Client: My target is the photosystem I assembly protein Ycf3: MPRSGGINGNFIDKTFSIVANILLRIIPTTSGEKEAFTYYRDGMSAQSEGNYAEALQNYYEAMRLEIDPYDRSYILYNIGLIHTRNGEHTKALEYYFRALERNPFLPQAFNNMAVICHYRGEQAIRQGDSEIAEAWFNQAAEYWKQAIALTPGNYIEAQNWLKITRRFK

The starting minibinder is: RRRDDDDDDDDDDDDDDSDLERLFEALFSALDEIVEILKKMKDDGDDTEDVRKRLANLQYKVANLLFSIFQ

Predicted starting complex, target first:
Amino acid sequence: MPRSGGINGNFIDKTFSIVANILLRIIPTTSGEKEAFTYYRDGMSAQSEGNYAEALQNYYEAMRLEIDPYDRSYILYNIGLIHTRNGEHTKALEYYFRALERNPFLPQAFNNMAVICHYRGEQAIRQGDSEIAEAWFNQAAEYWKQAIALTPGNYIEAQNWLKITRRFK
Amino acid sequence: RRRDDDDDDDDDDDDDDSDLERLFEALFSALDEIVEILKKMKDDGDDTEDVRKRLANLQYKVANLLFSIFQ
């Protein structure tokens, strides 16, 4: 399969669009709630295409209109993903934390926070700062334990890393 | 480390497929809940603010699951 346009990516974008549009029609939400979800949908579409500035604009509009903490947690999480992709790790951690404040049942947010901490630990090793690296790895371990606690069958690579490094459970 | 040759039916792809399989299971479960709620609203008149809020929450959950499957 050619890598350009990725058949898997196009298939998932089509499926996402179809399902999102069906949900907008059949779920009896107010016009304001539909407008908020539409911005969320459009933000996700832009994000999947790599149009991160457009995605953020749509997510900020969704956040302005959406007041439910649970629904806002998904928007905040996606903003965090964009900052992670852009290497803006401090902002990414802030948005993941804000998402978890509203919805503590997002294991993917804990996992992504752990990945950032692990990456910073690896950077600290390269710089010869073993004490800083250890602090980052311990923080990654705590976040991975949280993700695993929420979904015990998931995050197998994280579970293996915890065992190998004896940061365990 | 991993075991020597106990990978002969090799569930390593099960581990990768396990995460994706769990996402699909969660997706279909959320879709089933939406359908069930909509049926009860229509059949039983079970149409409260809490029910409508749950539907709106499920809308975002389904969208998030689809997006996670894509990534």
């Amino acid at each position: 399969m050619p890598r350009s346009g990725g058949i898997n990516g196009n298939f998932i974008d089509k499926t996402f669009s179809i399902v999102a549009n069906i949900l907008l029609r059949i779920i009896p939400t107010t016009s304001g709630e539909k407008e908020a979800f539409t911005y969320y949908r459009d933000g996700m579409s832009a994000q999947s295409e790599g149009n991160y500035a457009e995605a953020l604009q749509n997510y900020y509009e969704a956040m302005r209109l959406e007041i439910d903490p649970y629904d806002r947690s998904y928007i905040l999480y996606n903003i965090g993903l964009i900052h992670t992709r852009n290497g803006e790790h401090t902002k990414a951690l802030e948005y993941y934390f804000r998402a978890l404040e509203r919805n503590p049942f997002l294991p993917q947010a804990f996992n992504n926070m752990a990945v950032i901490c692990h990456y910073r630990g690896e950077q600290a090793i390269r710089q010869g700062d073993s004490e800083i690296a250890e602090a980052w790895f311990n923080q990654a371990a705590e976040y991975w334990k949280q993700a695993i606690a929420l979904t015990p069958g998931n995050y197998i690579e994280a579970q293996n890393w915890l065992k190998i490094t004896r940061r365990f459970k | 480390r991993r075991r020597d040759d106990d990978d002969d039916d090799d569930d390593d792809d099960d581990d990768d497929d396990s995460d994706l399989e769990r996402l699909f299971e969660a997706l279909f479960s959320a879709l089933d809940e939406i359908v069930e709620i909509l049926k009860k609203m229509k059949d039983d008149g079970d149409d409260t603010e809490d029910v409508r809020k749950r539907l709106a929450n499920l809308q975002y959950k389904v969208a998030n699951l689809l997006f996670s499957i894509f990534q």

Where does it sit?

Consultant: On a mostly helical surface of Ycf3, where hydrophobic and aromatic side chains lie beside an acidic patch. The binder's second helix makes most of the contacts. All structures and outcomes here are computed predictions, not laboratory measurements.

Client: The starting design is our template until a mutant beats it. Binder Tyr60, in helix 2, nestles among target Phe37, Tyr40, Asp71, Tyr74 and Ile75 and hydrogen-bonds to Glu66. Is Y60F likely to make the binder stickier?

Consultant: No, it is predicted to be less sticky. The ring keeps its neighbours, but the Glu66 bond goes and the binder shifts, gaining contact with target Phe16 while losing some with Val19 and Leu23. The hydroxyl probably helps position this template.

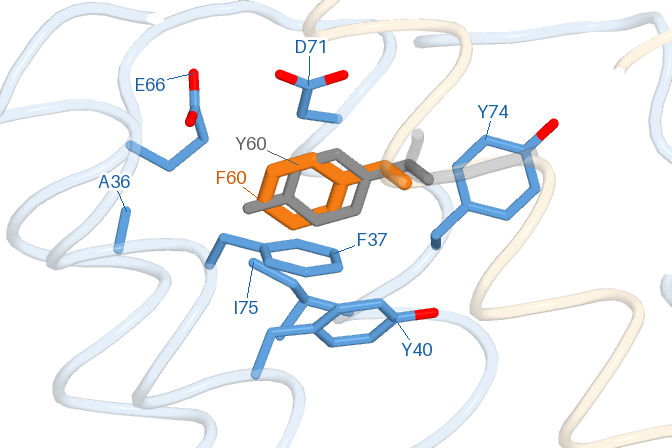
Y60F among target Phe37, Tyr40, Glu66 and Tyr74, with the old side chain gray, the new one orange and target residues blue. Only one of the repeated predictions is pictured each time, with dashes for its possible hydrogen bonds; a bond that most other predictions lack is treated as absent in the text.

Client: Binder Arg52, in helix 2, rests on target Pro28 and hydrogen-bonds to its backbone. True or false: R52I makes a weaker binder.

Consultant: True, it is predicted to be far weaker, with no reliable placement on the target. Isoleucine is shorter and has no side-chain hydrogen-bond donor, so a tether to that target loop may be lost.

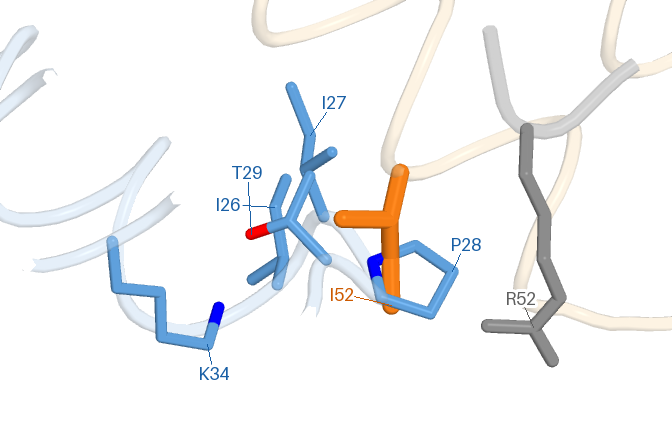
R52I overlaid on the template's pose, near target Ile27, Pro28 and Thr29.

Client: How would Y60A, removing the binder's ring from among target Phe37, Tyr40 and Tyr74, change the interaction?

Consultant: It is expected to weaken it greatly, and no convincing complex emerges. Alanine's methyl group presumably leaves the pocket empty, besides offering target Glu66 no partner.

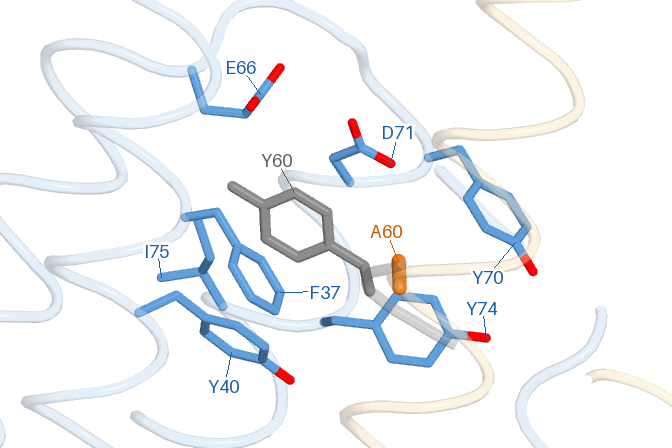
Y60A overlaid on the template's pose, with target Phe37, Tyr40 and Tyr74.

Client: Further along helix 2, binder Asn64 touches target Tyr74 and hydrogen-bonds to Gln108, binder Leu66 meets target Val19, and binder Phe67 meets target Met44 and Gln47. With N64W, L66F and F67M, is binding tightened or loosened?

Consultant: Greatly loosened, by the look of the prediction, which cannot settle on a placement. The new rings may crowd the interface, but no single mutation can be blamed.

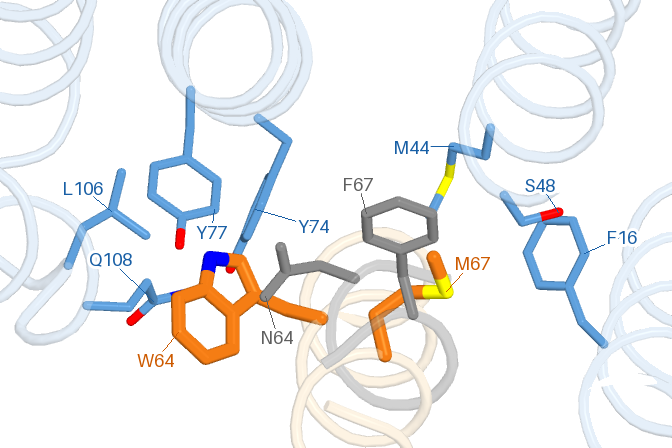
N64W and F67M overlaid on the template's pose, near target Met44, Tyr74 and Gln108.

Client: Y60L puts leucine where the binder's tyrosine meets the target's aromatic pocket and Glu66. Is it something I'd regret ordering, binding-wise?

Consultant: Probably; predicted binding gets much worse, and the binder's position becomes uncertain. Hydrophobicity alone seems insufficient, as branched leucine lacks a ring's reach and flat face.

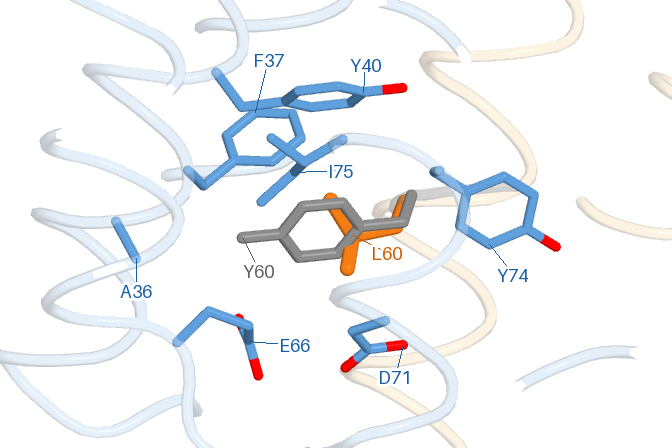
Y60L beside target Phe37, Tyr40, Tyr74 and Ile75.

Client: In helix 2, binder Arg52 and Leu55 lie against target Pro28, and binder Gln59 against target Leu23, Ile27 and Phe37. Does the R52N, L55Y, Q59V mutant bind more tightly than the template?

Consultant: No, far less tightly, as modelled. The binder moves: its Asn52 only grazes target Pro28, its Tyr55 meets target Ile27, and its Val59 retains just target Phe37. Shortening positions 52 and 59 plausibly costs reach, though the effects can't be separated.

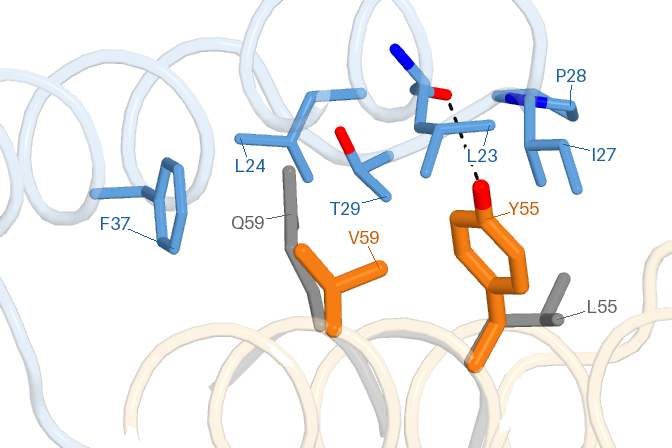
Q59V and L55Y near target Leu23, Ile27, Pro28 and Phe37.

Client: Binder Arg22, in helix 1, hydrogen-bonds to target Asn154. In helix 2, binder Tyr60 bonds to target Glu66, and binder Phe70 touches target Ile12. Are R22E, Y60F and F70R together likely to make it stickier?

Consultant: No, the prediction is much less sticky, with no dependable arrangement. Y60F alone costs less, so reversing one charge and placing another beside a hydrophobic residue probably add harm between them.

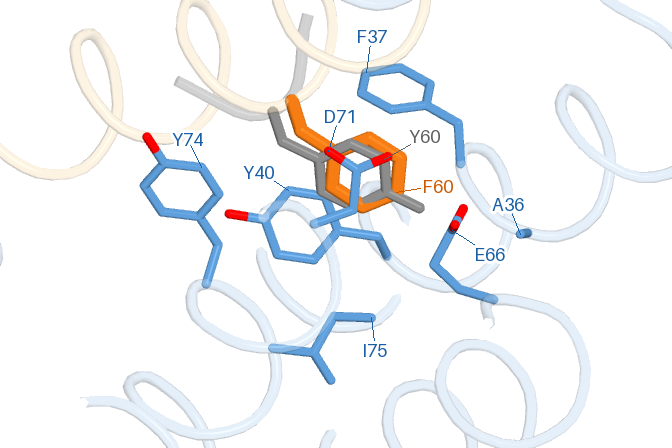
Y60F with target Phe37, Tyr40, Glu66 and Asp71.

Client: Binder Asp19, in helix 1, brushes target Asn154 and Tyr155. In helix 2, binder Val62 touches target Leu23, and binder Asn64 meets target Tyr74 and Gln108. True or false: D19T, V62L and N64S make a weaker binder.

Consultant: True, computed binding is weaker. Binder Thr19 makes no lasting contact, while Leu62 and Ser64 still reach target Leu23 and Tyr74, respectively. The binder shifts, and its Arg52 gains a salt bridge to target Glu33. Losing the hydrogen bond to target Gln108 may contribute, but that change isn't isolated.

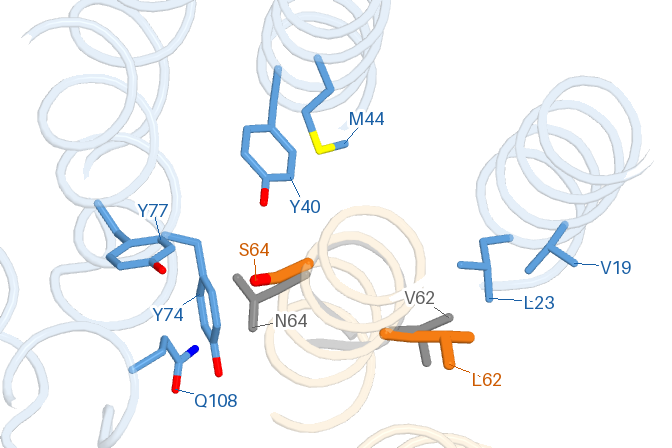
N64S and V62L near target Leu23, Tyr74 and Gln108.

Client: In helix 1, binder Arg22 bonds to target Asn154 and binder Ile34 touches target Ile27. Binder Ala56, in helix 2, skims target Ile27, Thr29 and Asp71. How would R22D, I34K and A56V change the interaction?

Consultant: They are predicted to weaken it. Binder Asp22 touches target Asn154 without the hydrogen bond, binder Lys34 lies against target Leu23, and binder Val56 still makes only glancing contact. The lost bond and a charge beside a hydrophobic surface are both plausible causes.

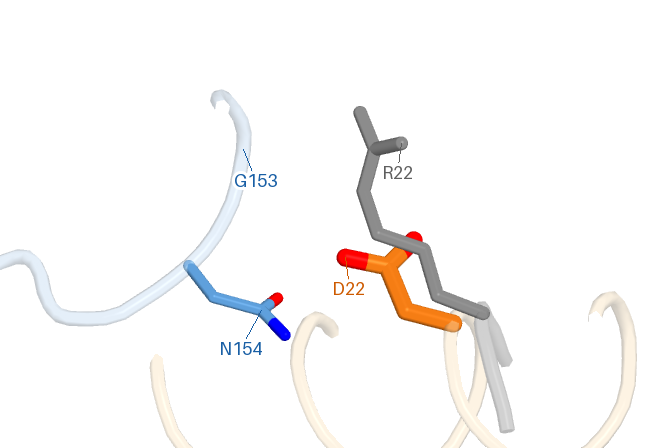
R22D beside target Gly153 and Asn154.

Client: Binder Asn57, in helix 2, hydrogen-bonds to target Asp68 and Asp71 and leans on Tyr70. With N57I, is binding tightened or loosened?

Consultant: Sharply loosened, in the prediction. Isoleucine still touches target Tyr70, but both hydrogen bonds disappear. The aspartates probably need a donor here, since covering carboxylates with a nonpolar group is costly.

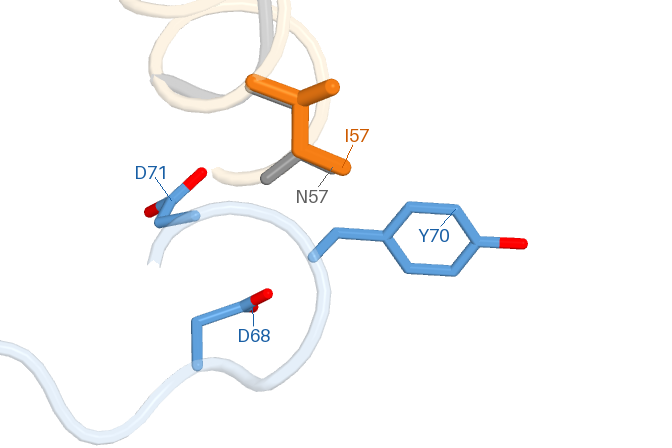
N57I beside target Asp68, Tyr70 and Asp71.

Client: Binder Arg22 bonds to target Asn154, binder Gln59 lies among target Leu23, Ile27 and Phe37, and binder Phe70 touches target Ile12. Would I regret ordering R22Y, Q59M and F70L together?

Consultant: No, predicted binding improves, and this mutant becomes the template. Binder Tyr22 rests on target Pro107 and Thr151. Binder Met59 keeps glutamine's neighbours and adds target Leu24, while binder Leu70 touches target Ile12 and Thr15. Flexible, nonpolar methionine plausibly suits that greasy patch better than an amide, though the credit belongs to the set.

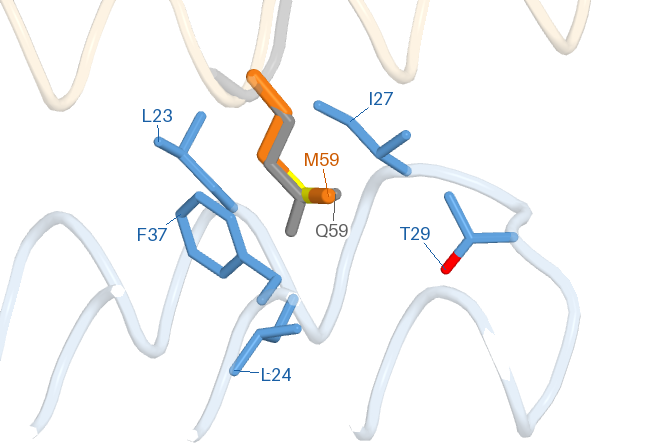
Q59M among target Leu23, Leu24, Ile27 and Phe37.

Client: Gln71, the binder's last residue, just brushes target Gln47. Does the Q71N mutant bind more tightly than the new template?

Consultant: No, about as tightly, by prediction, so the template stays. Asparagine only skims target Ile12 and Ser48, suggesting that this loose end contributes little.

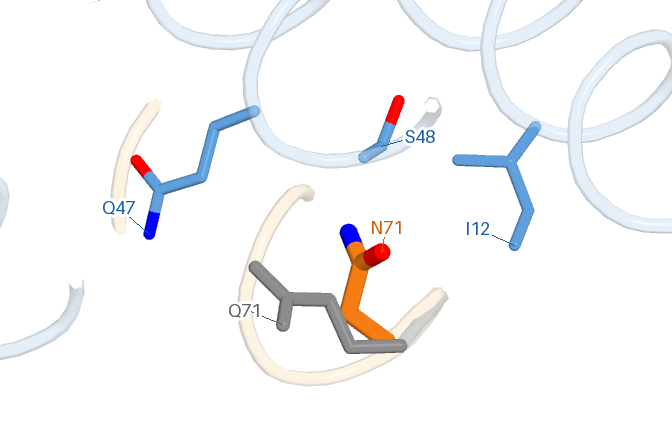
Q71N near target Ile12, Gln47 and Ser48.

Client: Binder Arg2, in the opening loop, has no steady partner. Binder Tyr22 touches target Pro107 and Thr151, and binder Arg52 holds target Pro28. Are R2F, Y22F and R52I likely to make it stickier?

Consultant: No, it is expected to be far less sticky, and its placement is unreliable. R52I alone does similar damage in the starting design, so it could explain this; the other mutations can't be judged.

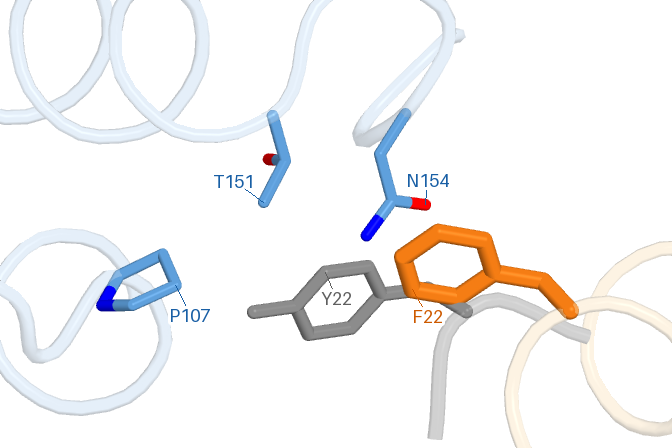
Y22F overlaid on the template's pose, near target Pro107, Thr151 and Asn154.

Client: Binder Ala56 now lightly touches target Ile27, Thr29, Glu33 and Asp71. True or false: A56K makes a weaker binder.

Consultant: False, it is predicted to be stronger, and A56K joins the template. Lysine lies along target Thr29 and Glu33 and forms salt bridges with Glu66 and Asp71. It apparently spans a gap that alanine leaves, bringing positive charge to the acidic patch.

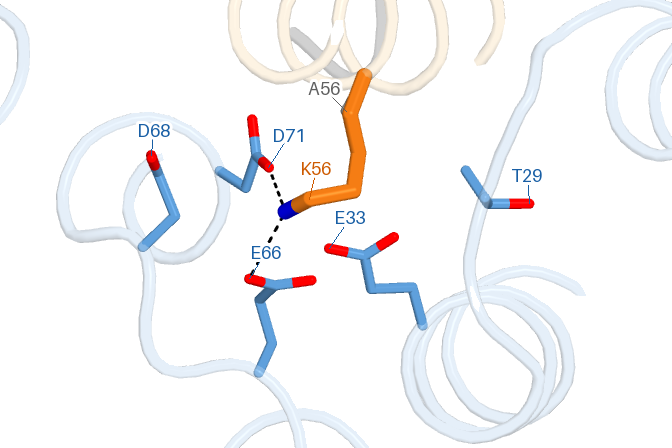
A56K among target Thr29, Glu33, Glu66 and Asp71.

Client: In helix 1, binder Asp15 sits against like-charged target Glu157, and binder Ser18 hydrogen-bonds to target Asn154. In helix 2, binder Lys53 forms a salt bridge with target Asp68. How would D15H, S18Q and K53H change the interaction?

Consultant: The prediction shows little change, so they aren't kept. Binder His15 hardly reaches target Glu157, binder Gln18 rests on target Ile156, and binder His53 hydrogen-bonds to target Asp68. Relief from repulsion may offset the lost polar interactions.

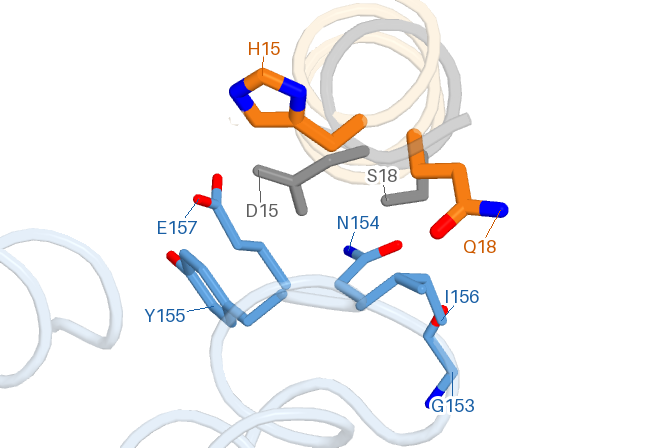
S18Q and D15H near target Asn154, Ile156 and Glu157.

Client: In this template, binder Tyr60 still fills the target's aromatic pocket and bonds to its Glu66. With Y60F here, is binding tightened or loosened?

Consultant: Seemingly neither, as modelled, so tyrosine stays. Phenylalanine loses target Glu66 but keeps the other pocket contacts. Binder Lys56, which also engages that glutamate in the template, may make the hydroxyl dispensable, although other positions differ from the start too.

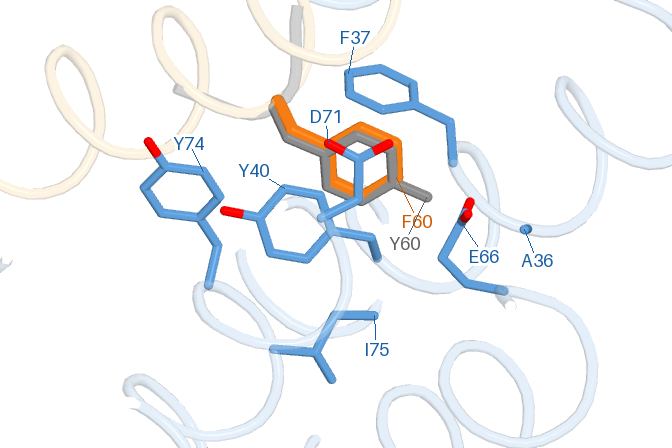
Y60F among target Phe37, Tyr40, Glu66 and Tyr74.

Client: Which design comes out best overall?

Consultant: The one carrying R22Y, A56K, Q59M and F70L. It is predicted to bind far better than the start, with a confidently modelled interface. Its sequence is: RRRDDDDDDDDDDDDDDSDLEYLFEALFSALDEIVEILKKMKDDGDDTEDVRKRLKNLMYKVANLLFSILQ

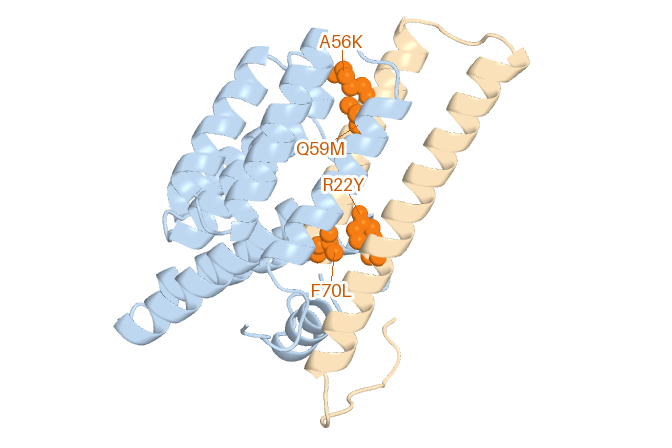
The final complex, with the target pale blue, the binder pale orange and side chains that differ from the start as orange spheres.

Client: So what does this target want from a binder?

Consultant: The predictions favor an interface carried by helix 2, with an aromatic ring at binder position 60 among target Phe37, Tyr40 and Tyr74. Tyrosine is the safer choice, since phenylalanine's success depends on context. Facing target Glu66, Asp68 and Asp71, they favor positive charge and hydrogen-bond donors, especially binder Lys56 and Asn57. They also favor keeping binder Arg52 against target Pro28.

Binder Tyr22, Met59 and Leu70 are favored as a group, the latter two covering the target's hydrophobic first helix. The predictions argue against alanine or leucine at binder position 60 and isoleucine at 52 or 57. More tentatively, because the evidence comes from combined mutations, avoid acidic residues at 22 and bulky rings at 64 and 66.